Q: The target is an HPt domain-containing protein, with this sequence: MADDHQLPVLDSAALQSMADEAGLRTAQTFFDEYLQLLPKRAASVMRGLAAEDPASALEALVSLRVTSAIAGALRLEGYCRKVEQALRRGHKPDPAAVKAVLFANIRLLVREAARQGHLPAQQPNGPASGEGTPG

The starting binder is a nanobody, numbered sequentially along its chain: QVQLAETGGGLVQPGGARTLSCAASESISDAFAVGWYRQAPGKPRELVAEIRMTGKLVYGDSLKGRFTISRDNAANTVNLQMNNLAPEDTALYYCNALVIRDRKLHRYWGQGTQVTVSS

A: Every structure and change in binding described here is a computed prediction, not a measurement.

Q: What do V99M and R103E do in the binder's CDR3? Val99 has no steady contact, while Arg103 forms a salt bridge with target Glu77 and lies near target Arg81.

A: The pair is predicted to be beneficial and becomes the current lead. Met99 has no steady contact either, and Glu103 rests against target Val66. The binder shifts, letting its Tyr37 hydrogen-bond to target Arg25 and its Glu50 form a salt bridge there, though its Phe32 and Met53 lose some packing. Those new links and relief from Arg81's like charge may help, but neither swap can be credited alone.

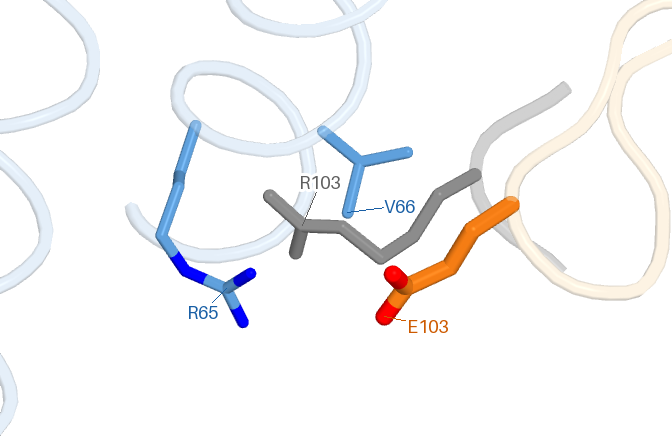
R103E near target Arg65 and Val66, with the old binder laid onto the new pose, the old side chain gray, the new one orange and target residues blue. The close-ups each come from a single predicted structure, whose polar contacts are dashed; the text goes by what most predictions agree on, which may be fewer bonds.

Q: What about R52Y with I100A? Arg52, in CDR2, lies against target Thr29 and forms a salt bridge with Glu33, near the like-charged Arg25. Ile100 packs against target Ile70.

A: By the model, this mutant is far less likely to bind. Tyr52 keeps the packing without the salt bridge, and Ala100 only grazes target Val66 and Ile70. The binder moves and loses its links to target Arg25, which probably adds to the cost of shrinking a hydrophobic side chain.

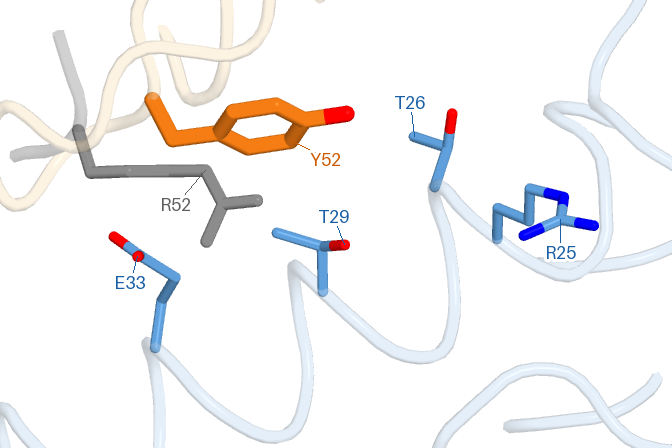
R52Y with target Arg25, Thr26, Thr29 and Glu33.

Q: How do F32M, E50D and L105R fare? Phe32, in CDR1, sits against target Phe30, Glu33 and Thr67. Glu50 pairs with target Arg25, and Leu105 touches target Met18 and Phe30.

A: They are predicted to be strongly deleterious, with no reliable pose to read contacts from. Arginine plausibly suits that greasy patch poorly, and the shorter aspartate may struggle to reach Arg25.

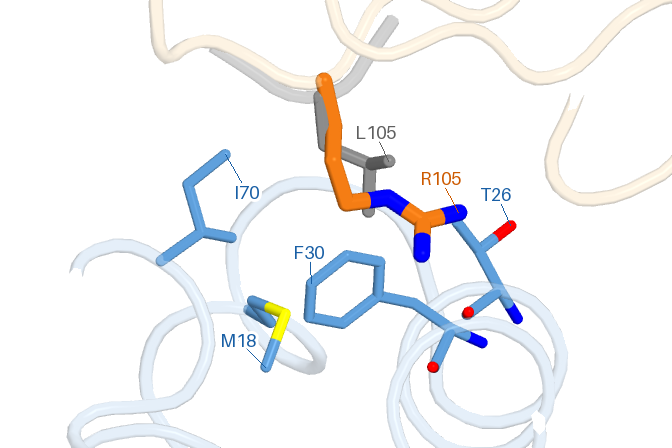
L105R laid onto the earlier pose, with target Met18, Thr26, Phe30 and Ile70.

Q: And K56L with E103D? Lys56, in CDR2, has no steady partner, and Glu103 rests on target Val66.

A: The model makes this mutant less likely to bind. Leu56 brushes target Glu131 and Gly132, while Asp103 only skims Val66 and Ile70. Aspartate keeps the charge but is a carbon shorter, so thinner packing may be part of the cost.

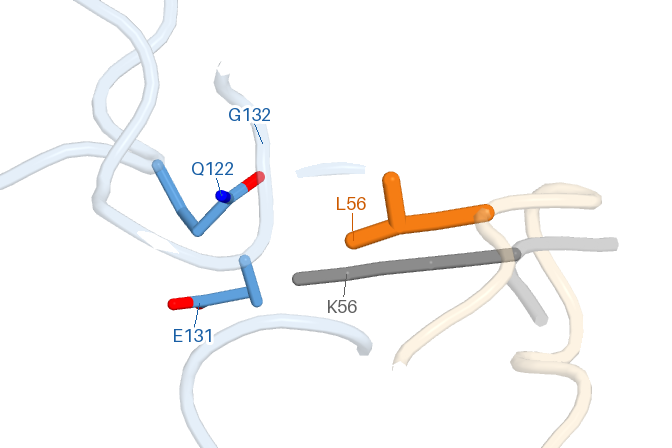
K56L with target Gln122, Glu131 and Gly132.

Q: What happens with F32I, K104I and L105K? Phe32 contacts target Phe30, Glu33 and Thr67, Lys104 grazes target Ile70, and Leu105 lies on target Met18 and Phe30.

A: The predicted effect is strongly deleterious, and no dependable pose emerges. Again a positive charge replaces a leucine facing hydrophobic residues, which makes L105K a suspect, though it is not isolated.

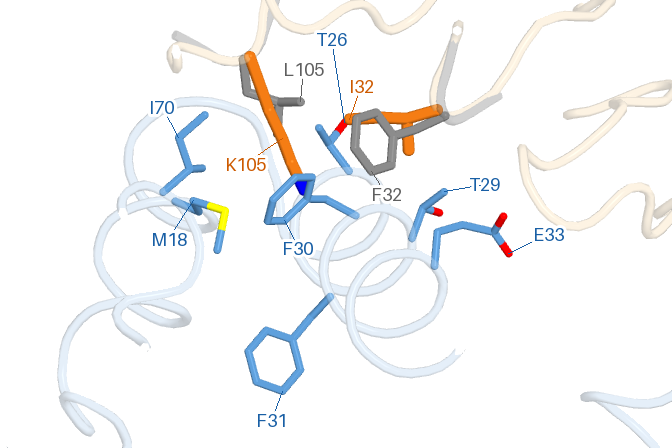
L105K and F32I laid onto the earlier pose, with target Met18, Phe30, Glu33 and Ile70.

Q: What of F32L with I100Y? Phe32 packs against target Phe30, Glu33 and Thr67, and Ile100 against target Ile70.

A: Binding is far less likely, by the model, which cannot place this mutant with confidence. Tyrosine may be too bulky beside Ile70, but the share due to each swap is unknown.

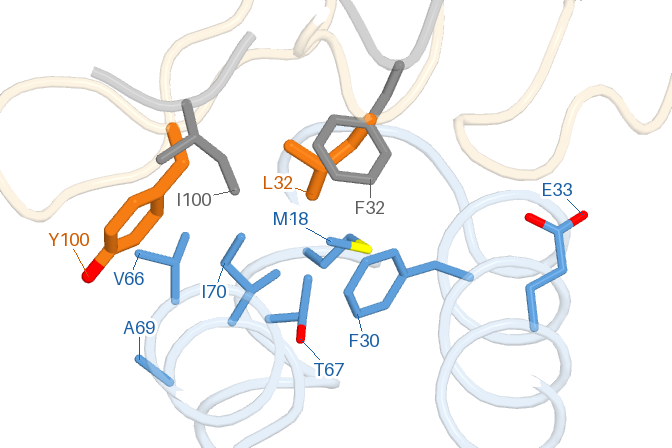
F32L and I100Y with target Phe30, Glu33, Val66, Thr67 and Ile70.

Q: Suppose F32T is paired with M53Y? Phe32 has those same partners. Met53, in CDR2, touches target Leu37 and makes a backbone hydrogen bond with target Glu33.

A: That is predicted to be highly deleterious. Thr32 reaches only target Phe30, and Tyr53 keeps Leu37 but loses the hydrogen bond. The binder's links to target Arg25 also go. Its Glu103 gains a salt bridge with target Arg65, apparently too little to offset the looser fit.

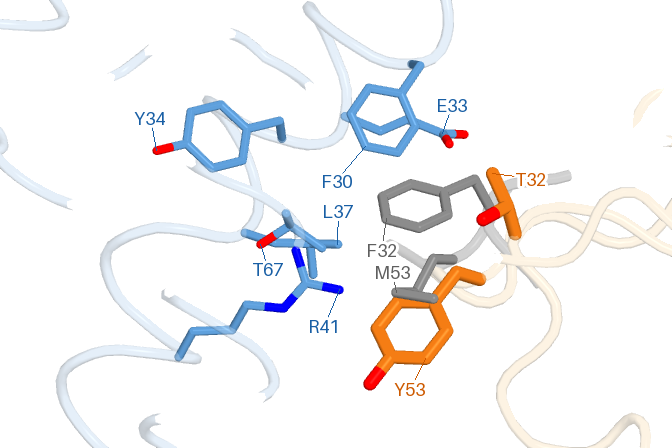
F32T and M53Y with target Phe30, Glu33, Leu37 and Thr67.

Q: How about F32Y with L98G? Phe32 meets target Phe30, Glu33 and Thr67, while Leu98, in CDR3, covers target Thr26 and Thr29.

A: The prediction is deleterious. Tyr32 packs against target Thr26 and Phe30, and Gly98 has no steady contact. Binder Met53 gains packing but loses its backbone bond, and the Arg25 links break. Removing leucine's side chain probably leaves that stretch of target helix poorly covered.

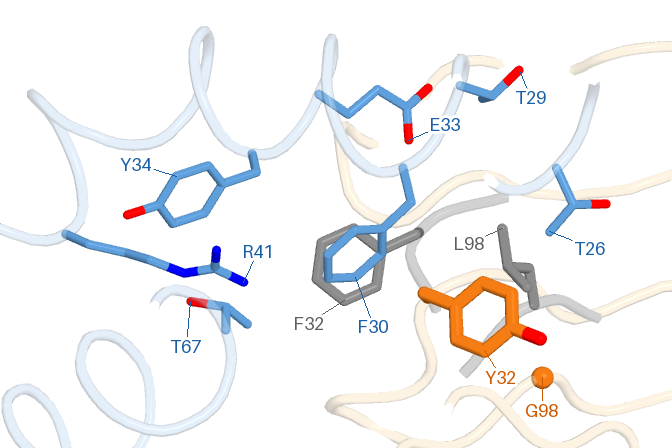
F32Y and L98G with target Thr26, Thr29, Phe30 and Glu33.

Q: And F32H with T54L? Phe32 lies on target Phe30, Glu33 and Thr67. Thr54, in CDR2, hydrogen-bonds to target Glu33 through backbone and side chain, and also touches Gln36 and Leu37.

A: This mutant is much less likely to bind, by the model. His32 retains only target Phe30. Leu54 keeps target Gln36 and Leu37 but loses Glu33, and the Arg25 links disappear. Leucine has no hydroxyl to offer the carboxylate, which likely contributes.

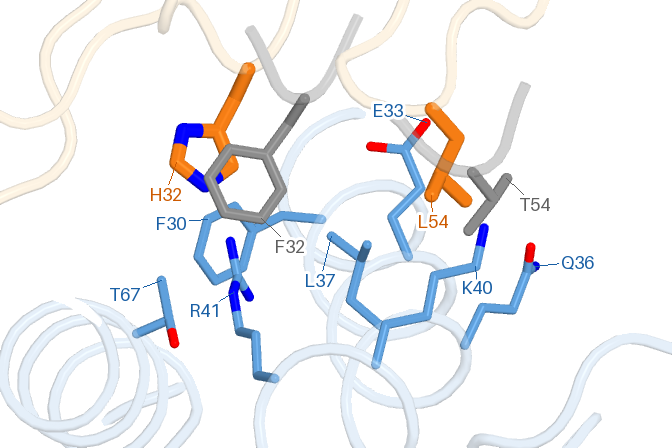
T54L and F32H with target Phe30, Glu33, Gln36 and Leu37.

Q: What do R52L and V58P do in CDR2? Arg52 packs against target Thr29 and pairs with Glu33, and Val58 just reaches target Arg25.

A: Together they are predicted to be deleterious. Leu52 preserves the packing but cannot form a salt bridge, and Pro58 still only grazes Arg25. The pose shifts, taking binder Leu98 off target Thr29. Both the lost polar group and proline's backbone constraint could matter.

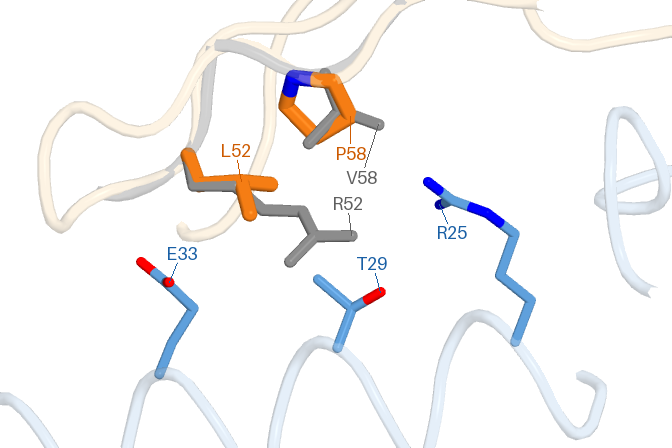
R52L and V58P with target Arg25, Thr29 and Glu33, the old binder laid onto the new pose.

Q: What about F32H, E50L and L98R? Phe32 touches target Phe30, Glu33 and Thr67, Glu50 pairs with target Arg25, and Leu98 rests on target Thr26 and Thr29.

A: The model finds binding far less likely and gives no trustworthy pose. Removing Arg25's acidic partner while adding a positive charge nearby is a plausible cause.

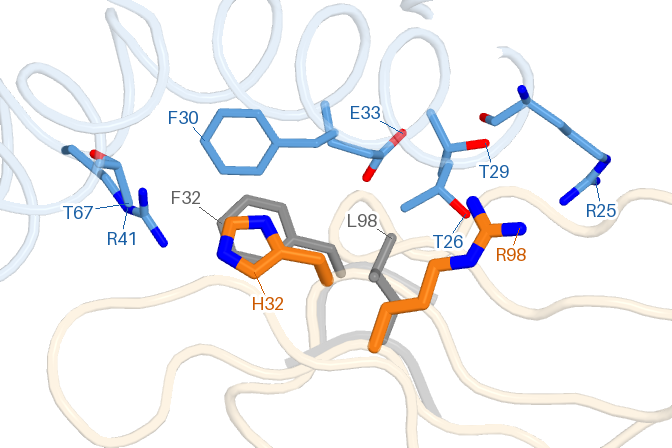
F32H and L98R laid onto the earlier pose, with target Arg25, Thr26, Thr29 and Phe30.

Q: How do F32Y, M53Y and I100N fare? Phe32 contacts target Phe30, Glu33 and Thr67, Met53 contacts target Glu33 and Leu37, and Ile100 contacts target Ile70.

A: A large deleterious effect is predicted, again without a settled pose. Polar asparagine seems a poor match for Ile70, and the tyrosines may crowd the helix around Glu33.

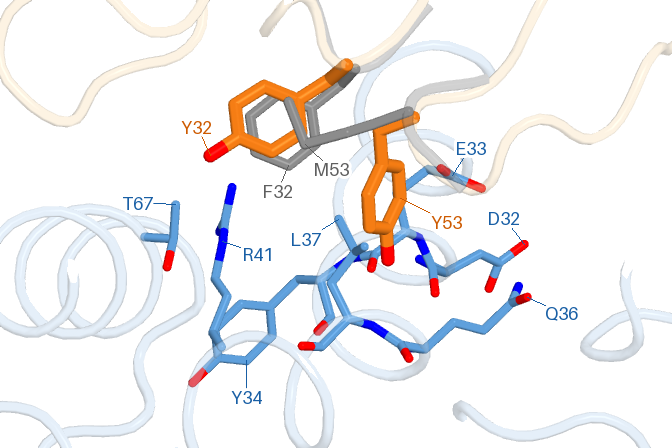
F32Y and M53Y laid onto the earlier pose, with target Glu33, Tyr34, Leu37 and Thr67.

Q: What happens with S29A, F32I and R107Q? Ser29, in CDR1, has no steady contact, and Phe32 touches target Phe30, Glu33 and Thr67. Arg107, in CDR3, hydrogen-bonds to target Thr26 close to target Arg25.

A: By the model this mutant is more likely to bind, so it becomes the current lead. Ala29 has no steady partner, Ile32 keeps target Phe30 and Glu33, and Gln107 keeps the Thr26 bond. Binder Leu47 now packs against target Arg25, Arg52 hydrogen-bonds to target Thr29, and Glu103 pairs with target Arg65. Shedding a repulsive charge while keeping a hydrogen bond may help, though no swap is isolated. Isoleucine is evidently tolerated here, which points to the accompanying swaps in the earlier F32I mutant.

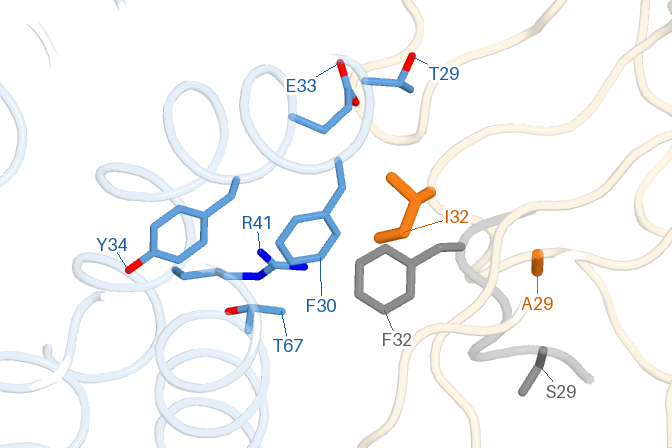
F32I and S29A with target Thr29, Phe30, Glu33 and Thr67.

Q: And I32G with M53E? Ile32 packs against target Phe30 and Glu33, while Met53 touches target Leu37 and makes a backbone bond with Glu33.

A: These are predicted to be strongly deleterious. Gly32 hardly reaches Glu33. Glu53 keeps methionine's contacts and adds a salt bridge with target Arg41, but the binder shifts and its Glu103 loses target Arg65. The new charge pair probably cannot repay the missing hydrophobic side chain, even with binder Leu98 and Ile100 moving onto target Phe30.

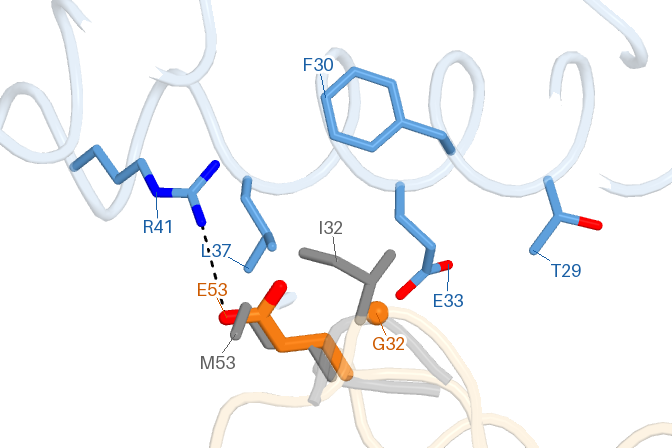
M53E and I32G with target Phe30, Glu33, Leu37 and Arg41.

Q: What of K56S, V58M and L98F? Lys56 has no steady contact, Val58 brushes target Arg25 and Ser129, and Leu98 sits on target Thr26.

A: Binding becomes far less likely, by the model. Ser56 has no steady partner, Met58 touches target Thr133, and Phe98 stays on Thr26. The pose shifts, but the contacts do not explain so large a drop.

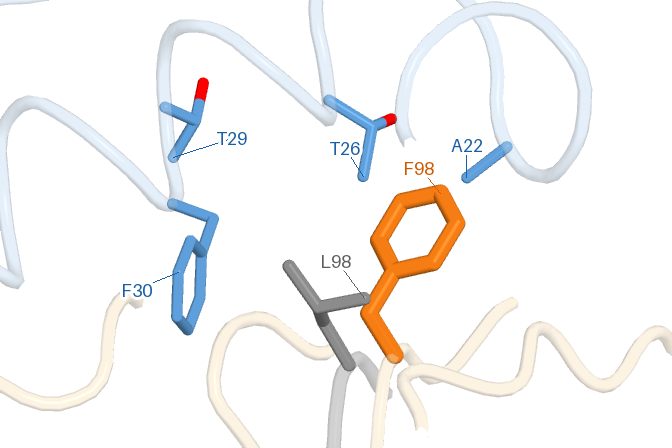
L98F with target Ala22, Thr26, Thr29 and Phe30.

Q: How about R52K with T54V? Arg52 hydrogen-bonds to target Thr29 and packs against it and Glu33. Thr54 hydrogen-bonds to target Glu33 and touches Gln36 and Leu37.

A: The pair is predicted to be deleterious. Lys52 keeps only the packing against Glu33. Val54 retains its packing and backbone bond but loses the side-chain bond. Charge and shape change little, so the missing hydrogen bonds are the likely cost.

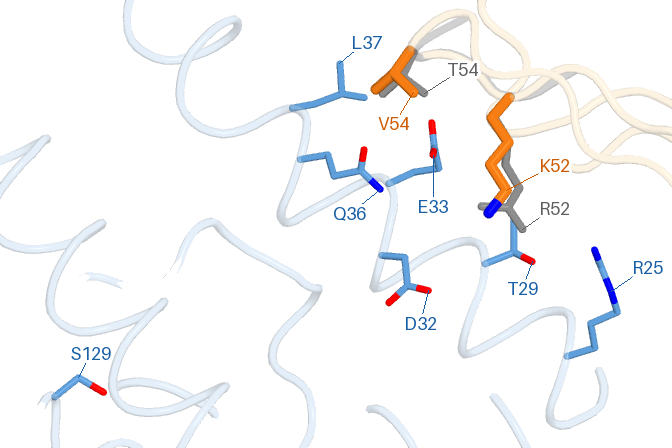
T54V and R52K with target Thr29, Glu33, Gln36 and Leu37.

Q: What do E50L and Y59F do in CDR2? Glu50 forms a salt bridge with target Arg25, and Tyr59 lightly touches target Ala128.

A: The model rates this mutant far less likely to bind. The binder moves, leaving Leu50 against target Val66 and Phe59 without steady contact. Binder Tyr37 and Leu47 both lose target Arg25, suggesting that the glutamate holds this cluster together.

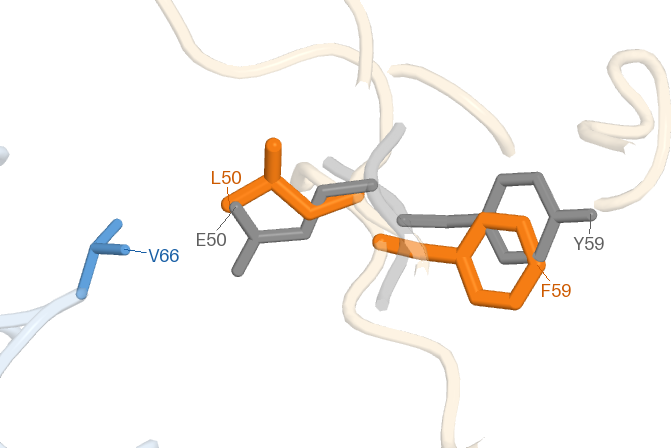
Y59F and E50L with target Val66, the old binder laid onto the new pose.

Q: Which design is best overall?

A: The current lead, carrying S29A, F32I, V99M, R103E and R107Q. It has a confidently modelled interface and is predicted to be far more likely to bind than the start. Its sequence is: QVQLAETGGGLVQPGGARTLSCAASESIADAIAVGWYRQAPGKPRELVAEIRMTGKLVYGDSLKGRFTISRDNAANTVNLQMNNLAPEDTALYYCNALMIRDEKLHQYWGQGTQVTVSS

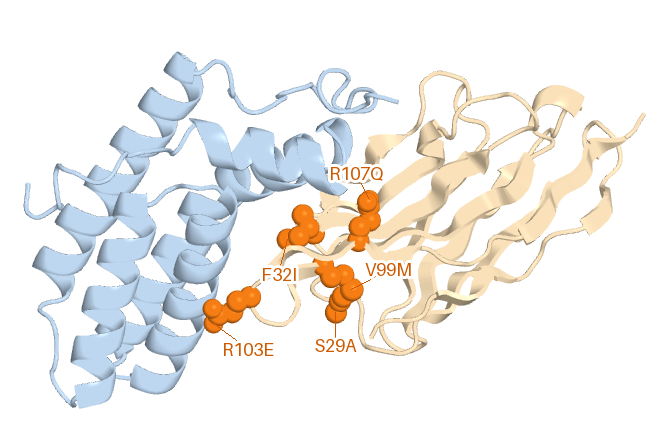
The whole final complex, with the target pale blue, the binder pale orange and side chains that differ from the start as orange spheres.

Q: What does this target want from a binder?

A: The predictions favor hydrophobic packing flanked by well-placed polar groups, although swaps made in combination leave each position's role an inference. Target Arg25 is best met by binder Glu50, supported by framework Tyr37 and Leu47. Along the helix, binder Arg52 hydrogen-bonds to target Thr29, while the Met53 backbone and Thr54 engage target Glu33, and both side chains cover target Leu37.

Medium-sized hydrophobic side chains are favored at binder positions 32 and 105 against target Phe30, at 98 against Thr26, and at 100 against Ile70. Glutamate at 103 suits target Arg65 and Val66, and neutral glutamine at 107 bonds to Thr26 without repelling Arg25.

The predictions argue against positive charge at binder positions 98 and 105, stripping down the side chains at 32, 98 or 100, bulky rings at 53, 98 or 100, and giving up the polar groups at 50, 52 or 54. A new salt bridge does not appear to make up for losing these contacts.